# Mutating a nanobody against archaeal SRP19

The starting design was a nanobody (VHH) modelled against an archaeal signal recognition particle 19 kDa protein (SRP19). Structures and binding effects here are all predictions, and none of these binders was made or tested.

Target sequence: MRITLYSEYFNEKNSRRLGRKINQKAAKNFTNEKLESILRDLKINFSTRKGAYPRTFYNESVIYDIESEIRKSSLIKIIERRLS

Starting nanobody: QVQLVESGGGLVQAGGSLRLSCAASGNISHILGVGWYRQTPGSQRELVATIGAIRRFGAGNTNYVDSVKGRFTISGDNAKNTVYLQMSSLKPEDTAVYYCNLVKLDYDYVYVYDYWGQGTQVTVSS

Here is the predicted structure of the unmutated complex.
């Protein structure tokens, strides 16, 4: 099963309307390096590519292509907890 | 609970091959993936290879540390609940205790659990 994560999901500067999917407190701790470390610790292999949708301004988005049987919503919740 | 048992270690000449096995038993639902690590005395465990869990051990993507690419292969056998590390072209620097690690979720996604085996010694003589 494939999961696509967008760095916008975790960007503290995005509103939820602009794509943020975690609480703002957790998003303040986000970096791409932390996300990648979290995925490696979970044994979830991934690849990255440049994002197509810089939504608001400042960082190029990163797209994470993930193969796992976990539900996407559950993975996002686990990431949120690990960032908090 | 999950139990992991590594086997297949031993003494081998440089250039030789070994296959390590990590047999899993217990509550092995909701596995995210399995990894092989190795450790020498006085050092931290280092990651060697990972396999993502698609229907447990079977068909996930693999990843390898650069020092073992082309020489080691991680694979799974869902029927036996076992992950293998096929080690070829072994070098003295591959000498270490090898551990497997299994990561799973509880049913409710509340907790992530890590399980480790006891380790199996691999010794590569020159």
């Amino acid at each position: 099963m494939r999961i696509t994560l967008y760095s916008e999901y975790f960007n503290e500067k995005n509103s939820r309307r602009l794509g943020r999917k975690i609480n703002q407190k957790a998003a303040k701790n986000f970096t791409n390096e932390k996300l990648e470390s979290i995925l490696r610790d979970l044994k979830i292999n991934f690849s990255t590519r440049k994002g197509a949708y810089p939504r608001t301004f400042y960082n190029e988005s990163v797209i994470y292509d993930i193969e796992s049987e976990i539900r996407k919503s559950s993975l996002i919740k686990i990431i949120e907890r690990r960032l908090s | 609970q999950v139990q992991l048992v590594e086997s297949g270690g031993g003494l081998v000449q440089a250039g030789g091959s070994l296959r390590l096995s990590c047999a899993a038993s217990g509550n092995i639902s909701h596995i995210l993936g399995v990894g092989w690590y190795r450790q020498t005395p006085g050092s931290q465990r280092e990651l060697v290879a990972t396999i993502g869990a698609i229907r447990r051990f079977g068909a996930g993507n693999t990843n390898y540390v650069d020092s073992v690419k082309g020489r080691f292969t991680i694979s799974g056998d869902n029927a036996k609940n076992t992950v293998y590390l096929q080690m070829s072209s072994l070098k003295p620097e591959d000498t270490a205790v090898y551990y497997c690690n299994l990561v799973k979720l509880d049913y409710d996604y509340v907790y992530v659990y890590d399980y480790w085996g006891q380790g199996t010694q691999v010794t590569v003589s020159s």

Residues are numbered sequentially along each chain, without an antibody numbering scheme.

The nanobody's L32, V103, L105 and V112 covered a hydrophobic patch formed by target L42, I44, I70 and I78. Beside it, binder Y37 and N101 hydrogen-bonded to target K43, and T50 and N61 to target N45. CDR2 lay along target E67 to E69, while CDR3 reached target S74 and R81.

Each mutant was built on the best design so far, called the baseline, and its mutations were carried forward only if it improved on that design.

## L to F at position 32, L to V at position 105

L32 in CDR1 lay against target L42, I44 and I70, and L105 in CDR3 against I70 and I78. With both mutations in place, predicted binding was weaker than for the baseline.

F32 traded target I44 for I78, and V105 made no lasting contact. Binder Y37 gained a hydrogen bond to D41 but stopped packing on K43, and T50 lost its bond to N45. This rearrangement may have outweighed a new salt bridge from binder R55 to E69.

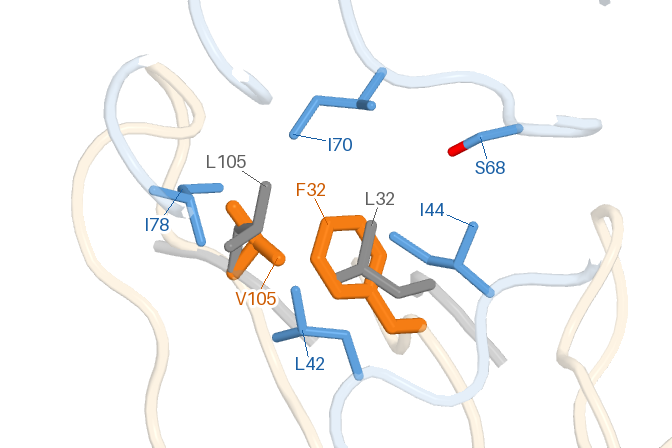
L to F at position 32 and L to V at position 105 near target L42, I70 and I78, with old side chains gray, new ones orange and target residues blue. The close-ups each come from a single predicted structure, whose polar contacts are dashed; the text goes by what most predictions agree on, which may be fewer bonds.

## L to M at position 32, G to D at position 33

L32 sat on the hydrophobic patch, and its CDR1 neighbour G33 grazed target L42 and K43. Per the model, the pair probably lowered affinity sharply.

The mutant could not be placed reliably. Aspartate may have crowded a tight spot, though the methionine could also have contributed.

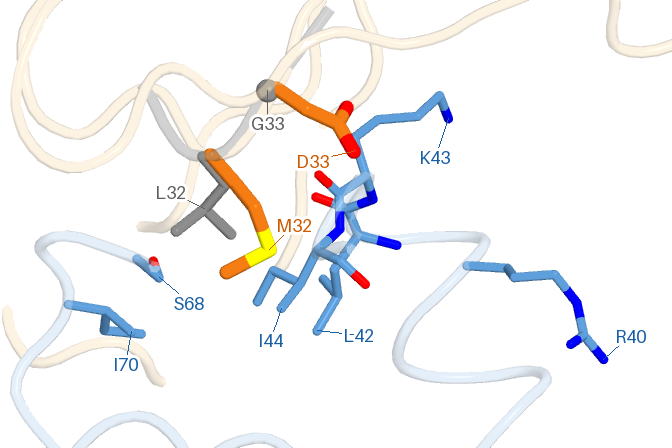
L to M at position 32 and G to D at position 33, overlaid on the baseline pose by target L42, K43 and I44.

## I to Q at position 51, V to Y at position 103

I51 in CDR2 only brushed target K43 and N45, whereas V103 in CDR3 rested on L42 and K43. The model suggested that these mutations left affinity far lower than before.

No dependable pose emerged. Tyrosine may have been too bulky for the valine's site, but its effect was not separated from the glutamine's.

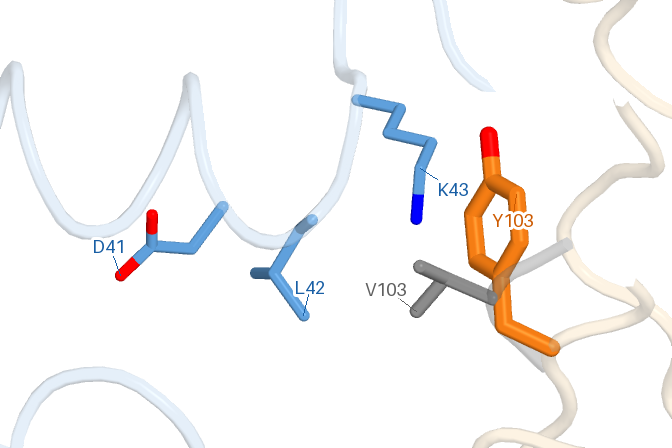
V to Y at position 103 beside target D41, L42 and K43.

## I to G at position 54, V to E at position 103

I54 in CDR2 lay along target E67, S68 and E69, and V103 against L42 and K43. With these mutations, computed binding was much weaker than for the baseline.

The binding mode became uncertain. Glycine removed a packing side chain and glutamate put charge beside a leucine, and either could have been costly.

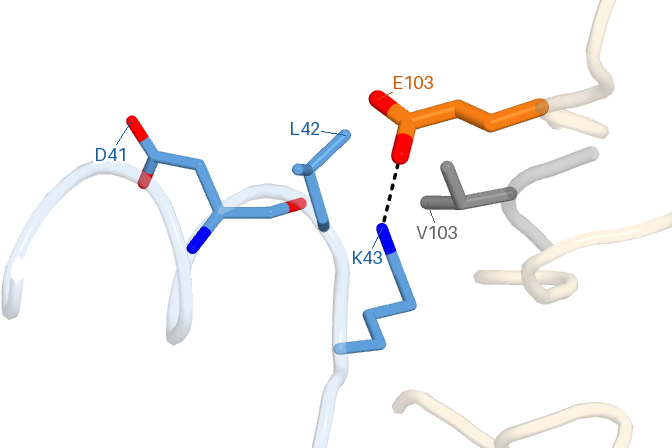
V to E at position 103 beside target D41, L42 and K43.

## G to N at position 33, Y to D at position 109

G33 skimmed target L42 and K43, and Y109 in CDR3 leaned on target S74. Per the model, the two mutations probably cut affinity heavily.

There was no trustworthy pose, and this mutant alone could not show which change mattered.

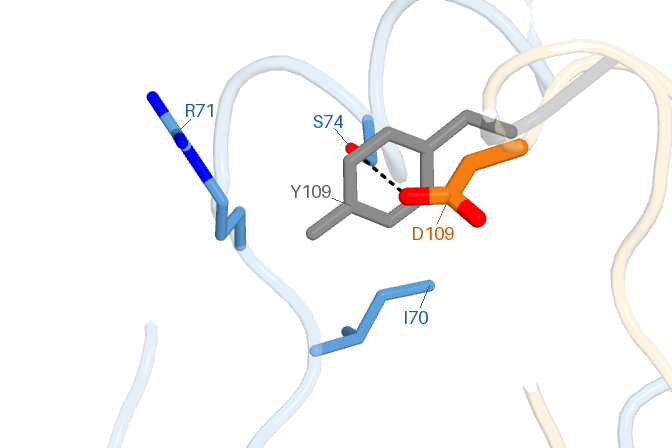
Y to D at position 109 near target I70, R71 and S74.

## G to N at position 33

Here only G33, at the edge of target L42 and K43, was replaced. The model suggested that this left affinity far lower than before.

Again the complex was poorly defined, so asparagine was enough for a large loss without the aspartate at 109. Glycine probably allowed a close approach or a backbone shape that larger residues could not.

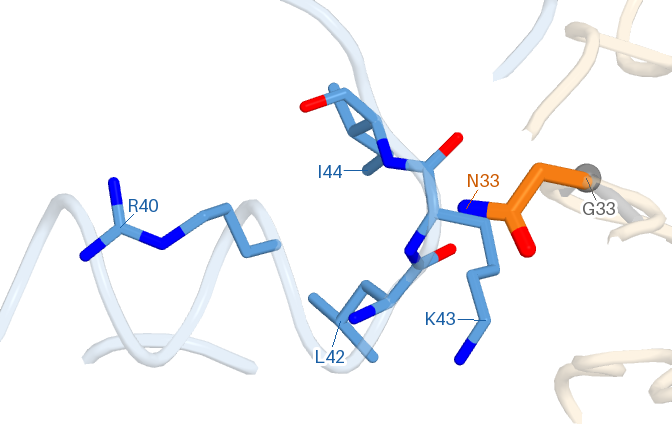
G to N at position 33, overlaid on the baseline pose by target L42, K43 and I44.

## T to Q at position 50, I to L at position 51

T50 in CDR2 hydrogen-bonded to target N45, while I51 hardly reached K43 and N45. With both replaced, predicted binding was weaker than for the baseline.

The model settled on no clear pose. Glutamine may have been too long to reproduce the threonine's bond, although the leucine was not tested alone.

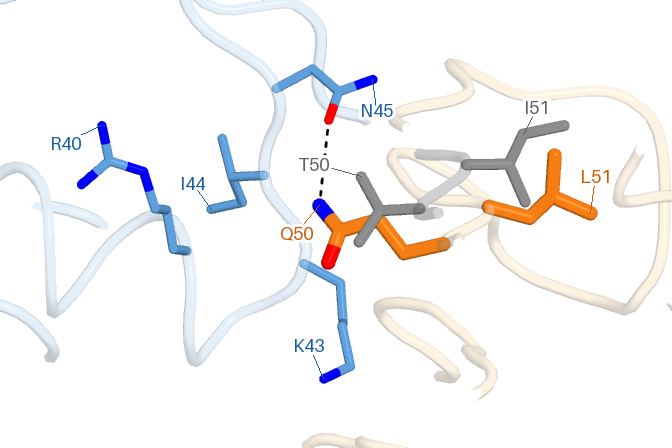
T to Q at position 50 and I to L at position 51 near target K43, I44 and N45.

## T to H at position 50, A to Y at position 59

T50 bonded to target N45, and A59 in CDR2 made glancing contact with target E67. Per the model, these mutations probably lowered affinity.

Placement was unreliable. Both replaced small side chains with rings, so crowding was plausible at either site.

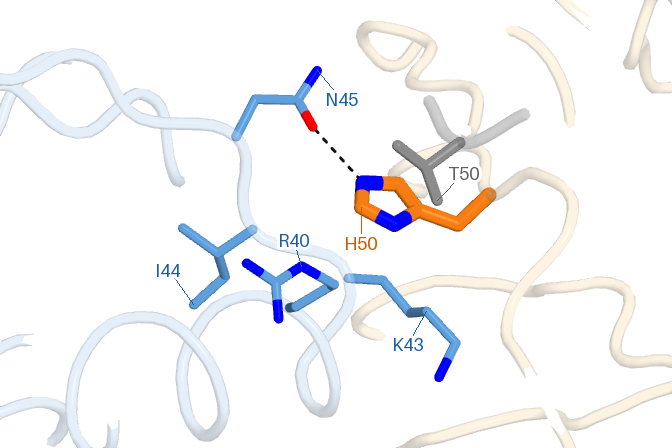
T to H at position 50 near target K43, I44 and N45.

## G to S at position 52

G52 in CDR2 lay just within reach of target K43 and N45. The model suggested that serine left affinity higher than before, and this mutant became the baseline.

S52 hydrogen-bonded to the backbone of K43 and N45, and also to the N45 side chain. Its small hydroxyl apparently satisfied polar groups on this target loop without crowding it.

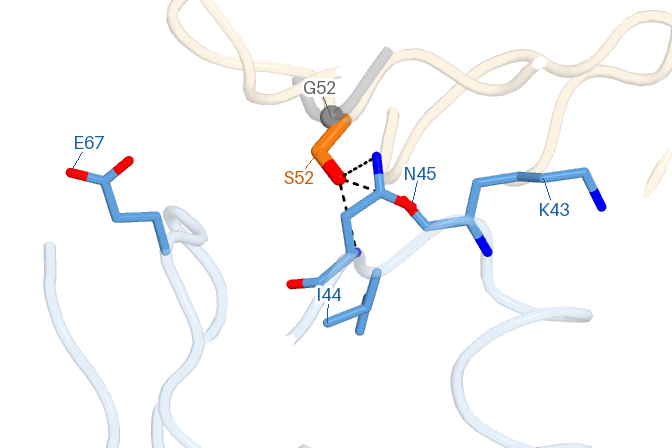
G to S at position 52 beside target K43, I44 and N45.

## L to R at position 32, T to N at position 50

L32 now touched target L42 and I70, while T50 packed on K43 and bonded to N45. With these mutations, modelled binding was much weaker than for the baseline.

No convincing pose remained. Arginine on a hydrophobic patch was a likely liability, and asparagine may have disturbed the fit against K43.

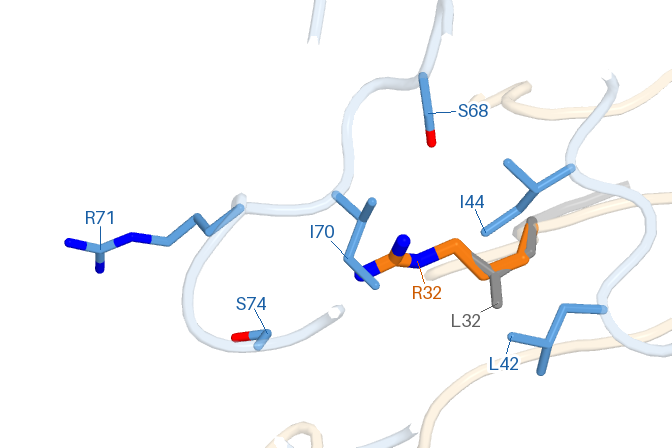
L to R at position 32, overlaid on the baseline pose by target L42, I44 and I70.

## I to N at position 51

I51 had only marginal contact with target K43 and N45. Per the model, asparagine probably lowered affinity.

N51 still grazed K43, but binder L32 came off L42, T50 lost its bond to N45, and Y37 again gave up packing on K43 while bonding to D41. New packing by binder N61 on N45 and Y111 on R81 apparently did not compensate. Position 51 often faces a nanobody's core, so a small polar residue may have unsettled CDR2.

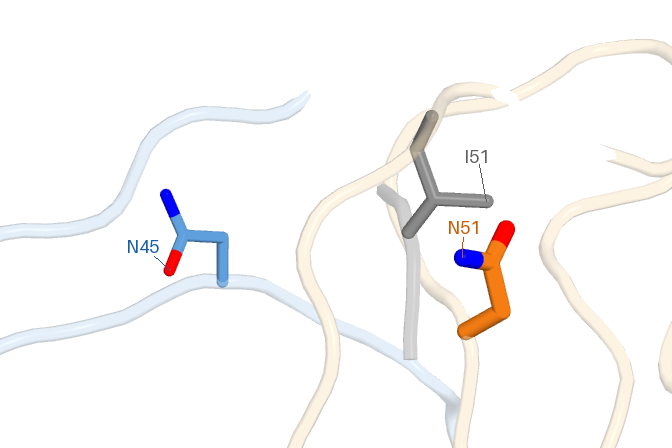
I to N at position 51 near target N45.

## L to V at position 105, Y to K at position 109

L105 rested on target I70, and Y109 by now scarcely met S74. The model suggested that the pair left affinity higher than before, and both mutations joined S52 in the baseline.

V105 only brushed target I78, while the backbone of K109 bonded to R81. Binder Y107 now packed on I70 and R71 and bonded to the R71 backbone. The gain may have come from CDR3 reseating, and neither mutation could be credited alone.

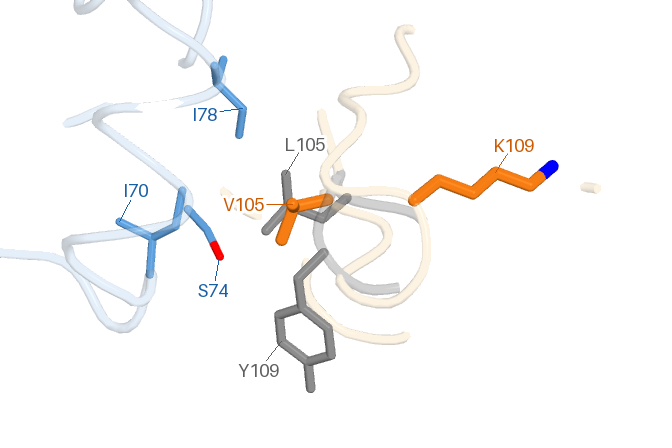
L to V at position 105 and Y to K at position 109 near target I70, S74 and I78.

## R to H at position 55

R55 in CDR2 hydrogen-bonded through its backbone to target E69. With histidine in place, predicted binding was about the same as for the baseline, so arginine stayed.

H55 kept only faint contact with E69, suggesting that this bond contributed little.

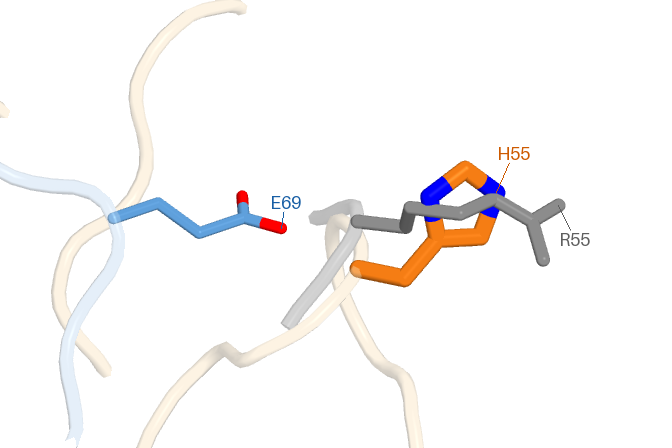
R to H at position 55 beside target E69.

## G to L at position 33, I to V at position 54

G33 bordered target L42 and K43, and I54 packed against target E69. Per the model, these mutations probably reduced affinity greatly.

The mutant had no well-defined pose. The valine was the milder change, and earlier results made lost room at position 33 the likelier cause.

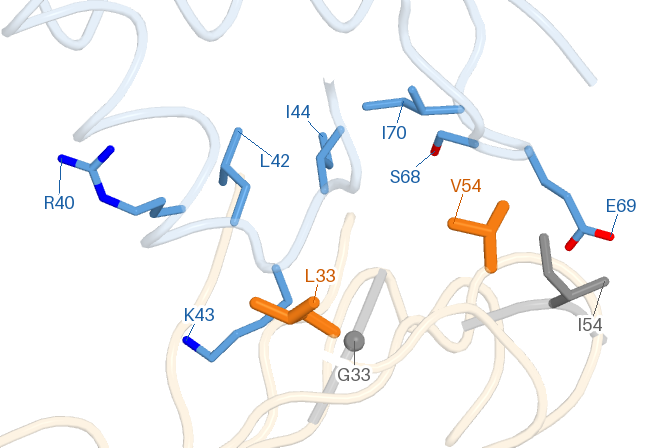
G to L at position 33 and I to V at position 54, overlaid on the baseline pose by target L42, K43 and E69.

## L to F at position 32, N to P at position 101

L32 contacted target L42 and I70, and N101 in CDR3 hydrogen-bonded to target K43. The model suggested that the pair left affinity far lower than before.

The pose was uncertain. Proline could not make the asparagine's bond and may have distorted the base of CDR3, though phenylalanine had also appeared in a weaker mutant.

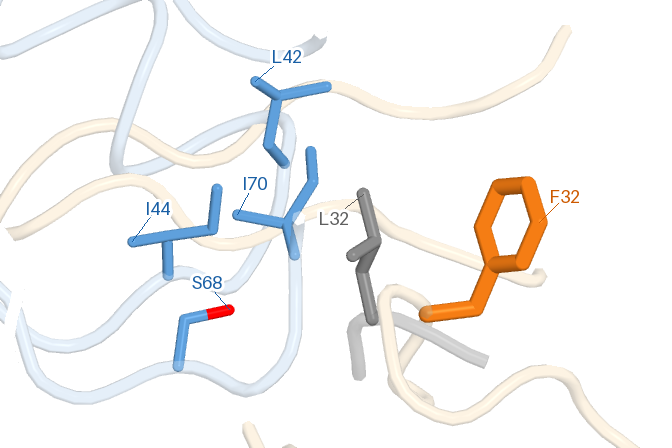
L to F at position 32, overlaid on the baseline pose by target L42, I44 and I70.

## G to W at position 33, V to N at position 103

G33 lightly touched target L42 and K43, and V103 packed against the same pair. With both mutated, computed binding was much weaker than for the baseline.

No reliable complex was found. Tryptophan probably did not fit, and asparagine took away hydrophobic cover for L42.

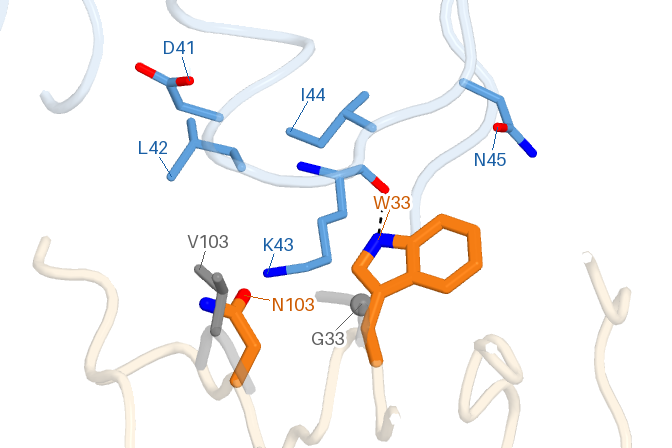
G to W at position 33 and V to N at position 103 near target D41, L42 and K43.

## I to Y at position 51, K to H at position 109

I51 just reached target K43, and the backbone of K109 bonded to target R81. Per the model, these mutations probably boosted affinity, and both entered the baseline.

Y51 remained peripheral. H109 packed on target I70 and R71 and bonded to the R71 backbone, replacing contacts made by binder Y107, while its own backbone bonded to S74. Binder S52 gained packing on I44 and N45, N63 bonded to N45, and R55 lost its bond to E69. A ring able to both pack and hydrogen-bond seemed to suit this site, but the tyrosine may also have helped by adjusting CDR2.

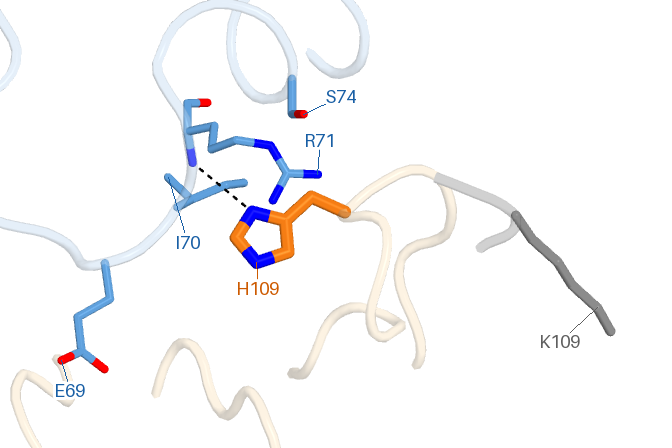
K to H at position 109 near target I70, R71 and S74, with the earlier binder overlaid on the new pose.

## I to R at position 54

I54 now rested against target E67. The model suggested that arginine left affinity lower than before.

R54 formed a salt bridge with E67, but binder L32 lost L42 and I70, and Y37 once more exchanged packing on K43 for a bond to D41. The charge pair probably did not repay the lost hydrophobic contact.

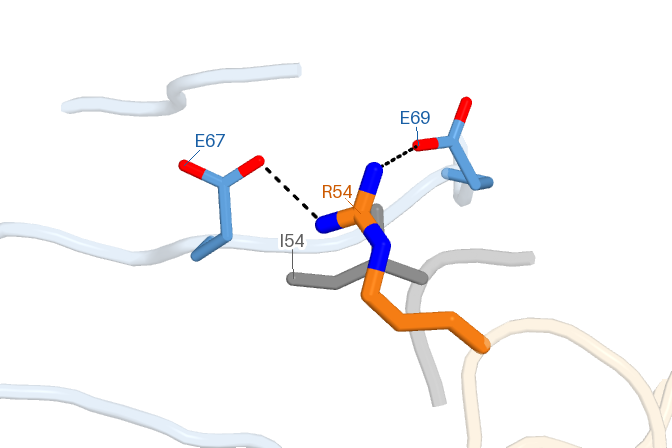
I to R at position 54 beside target E67 and E69.

## The best design

The best design carried G to S at position 52, L to V at position 105, I to Y at position 51, and Y to H (by way of K) at position 109. It was predicted to bind far better than the starting nanobody, with moderate confidence in the interface.

Final nanobody: QVQLVESGGGLVQAGGSLRLSCAASGNISHILGVGWYRQTPGSQRELVATYSAIRRFGAGNTNYVDSVKGRFTISGDNAKNTVYLQMSSLKPEDTAVYYCNLVKVDYDHVYVYDYWGQGTQVTVSS

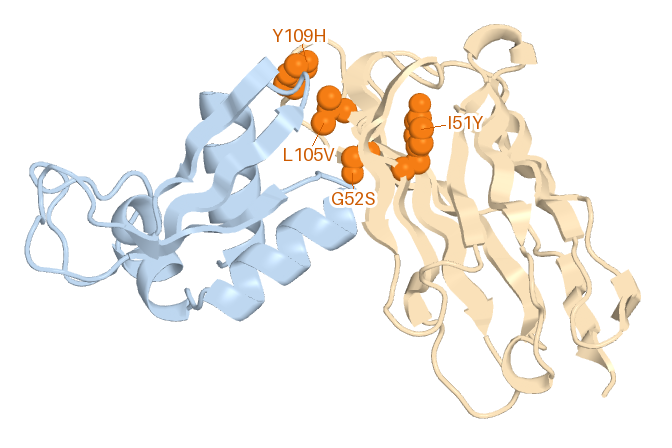
The whole final complex, with the target pale blue, the binder pale orange and side chains that differ from the start as orange spheres.

## What this target wants from a binder

The predictions favored aliphatic cover for target L42, I70 and I78, supplied by binder L32, V103 and V112. Every mutant that changed 32 or 103 fared worse, though each carried another mutation too.

Around the target's K43 to N45 loop, they favored closely fitted hydrogen-bonding residues: Y37 and N101 for K43, N63 for N45, and a small T50 and S52 against the loop. Serine at 52 was the only gain traced to a single mutation. Along target I70, R71, S74 and R81, they favored histidine at 109, supported by backbone bonds from binder D108 and V110.

The predictions argued against any side chain at position 33, asparagine at 51, arginine in place of I54, and probably larger residues at 50. Extra polar contacts were no guarantee: mutants that gained a salt bridge to target E67 or E69, or a bond from Y37 to D41, while losing packing were all predicted to bind more weakly.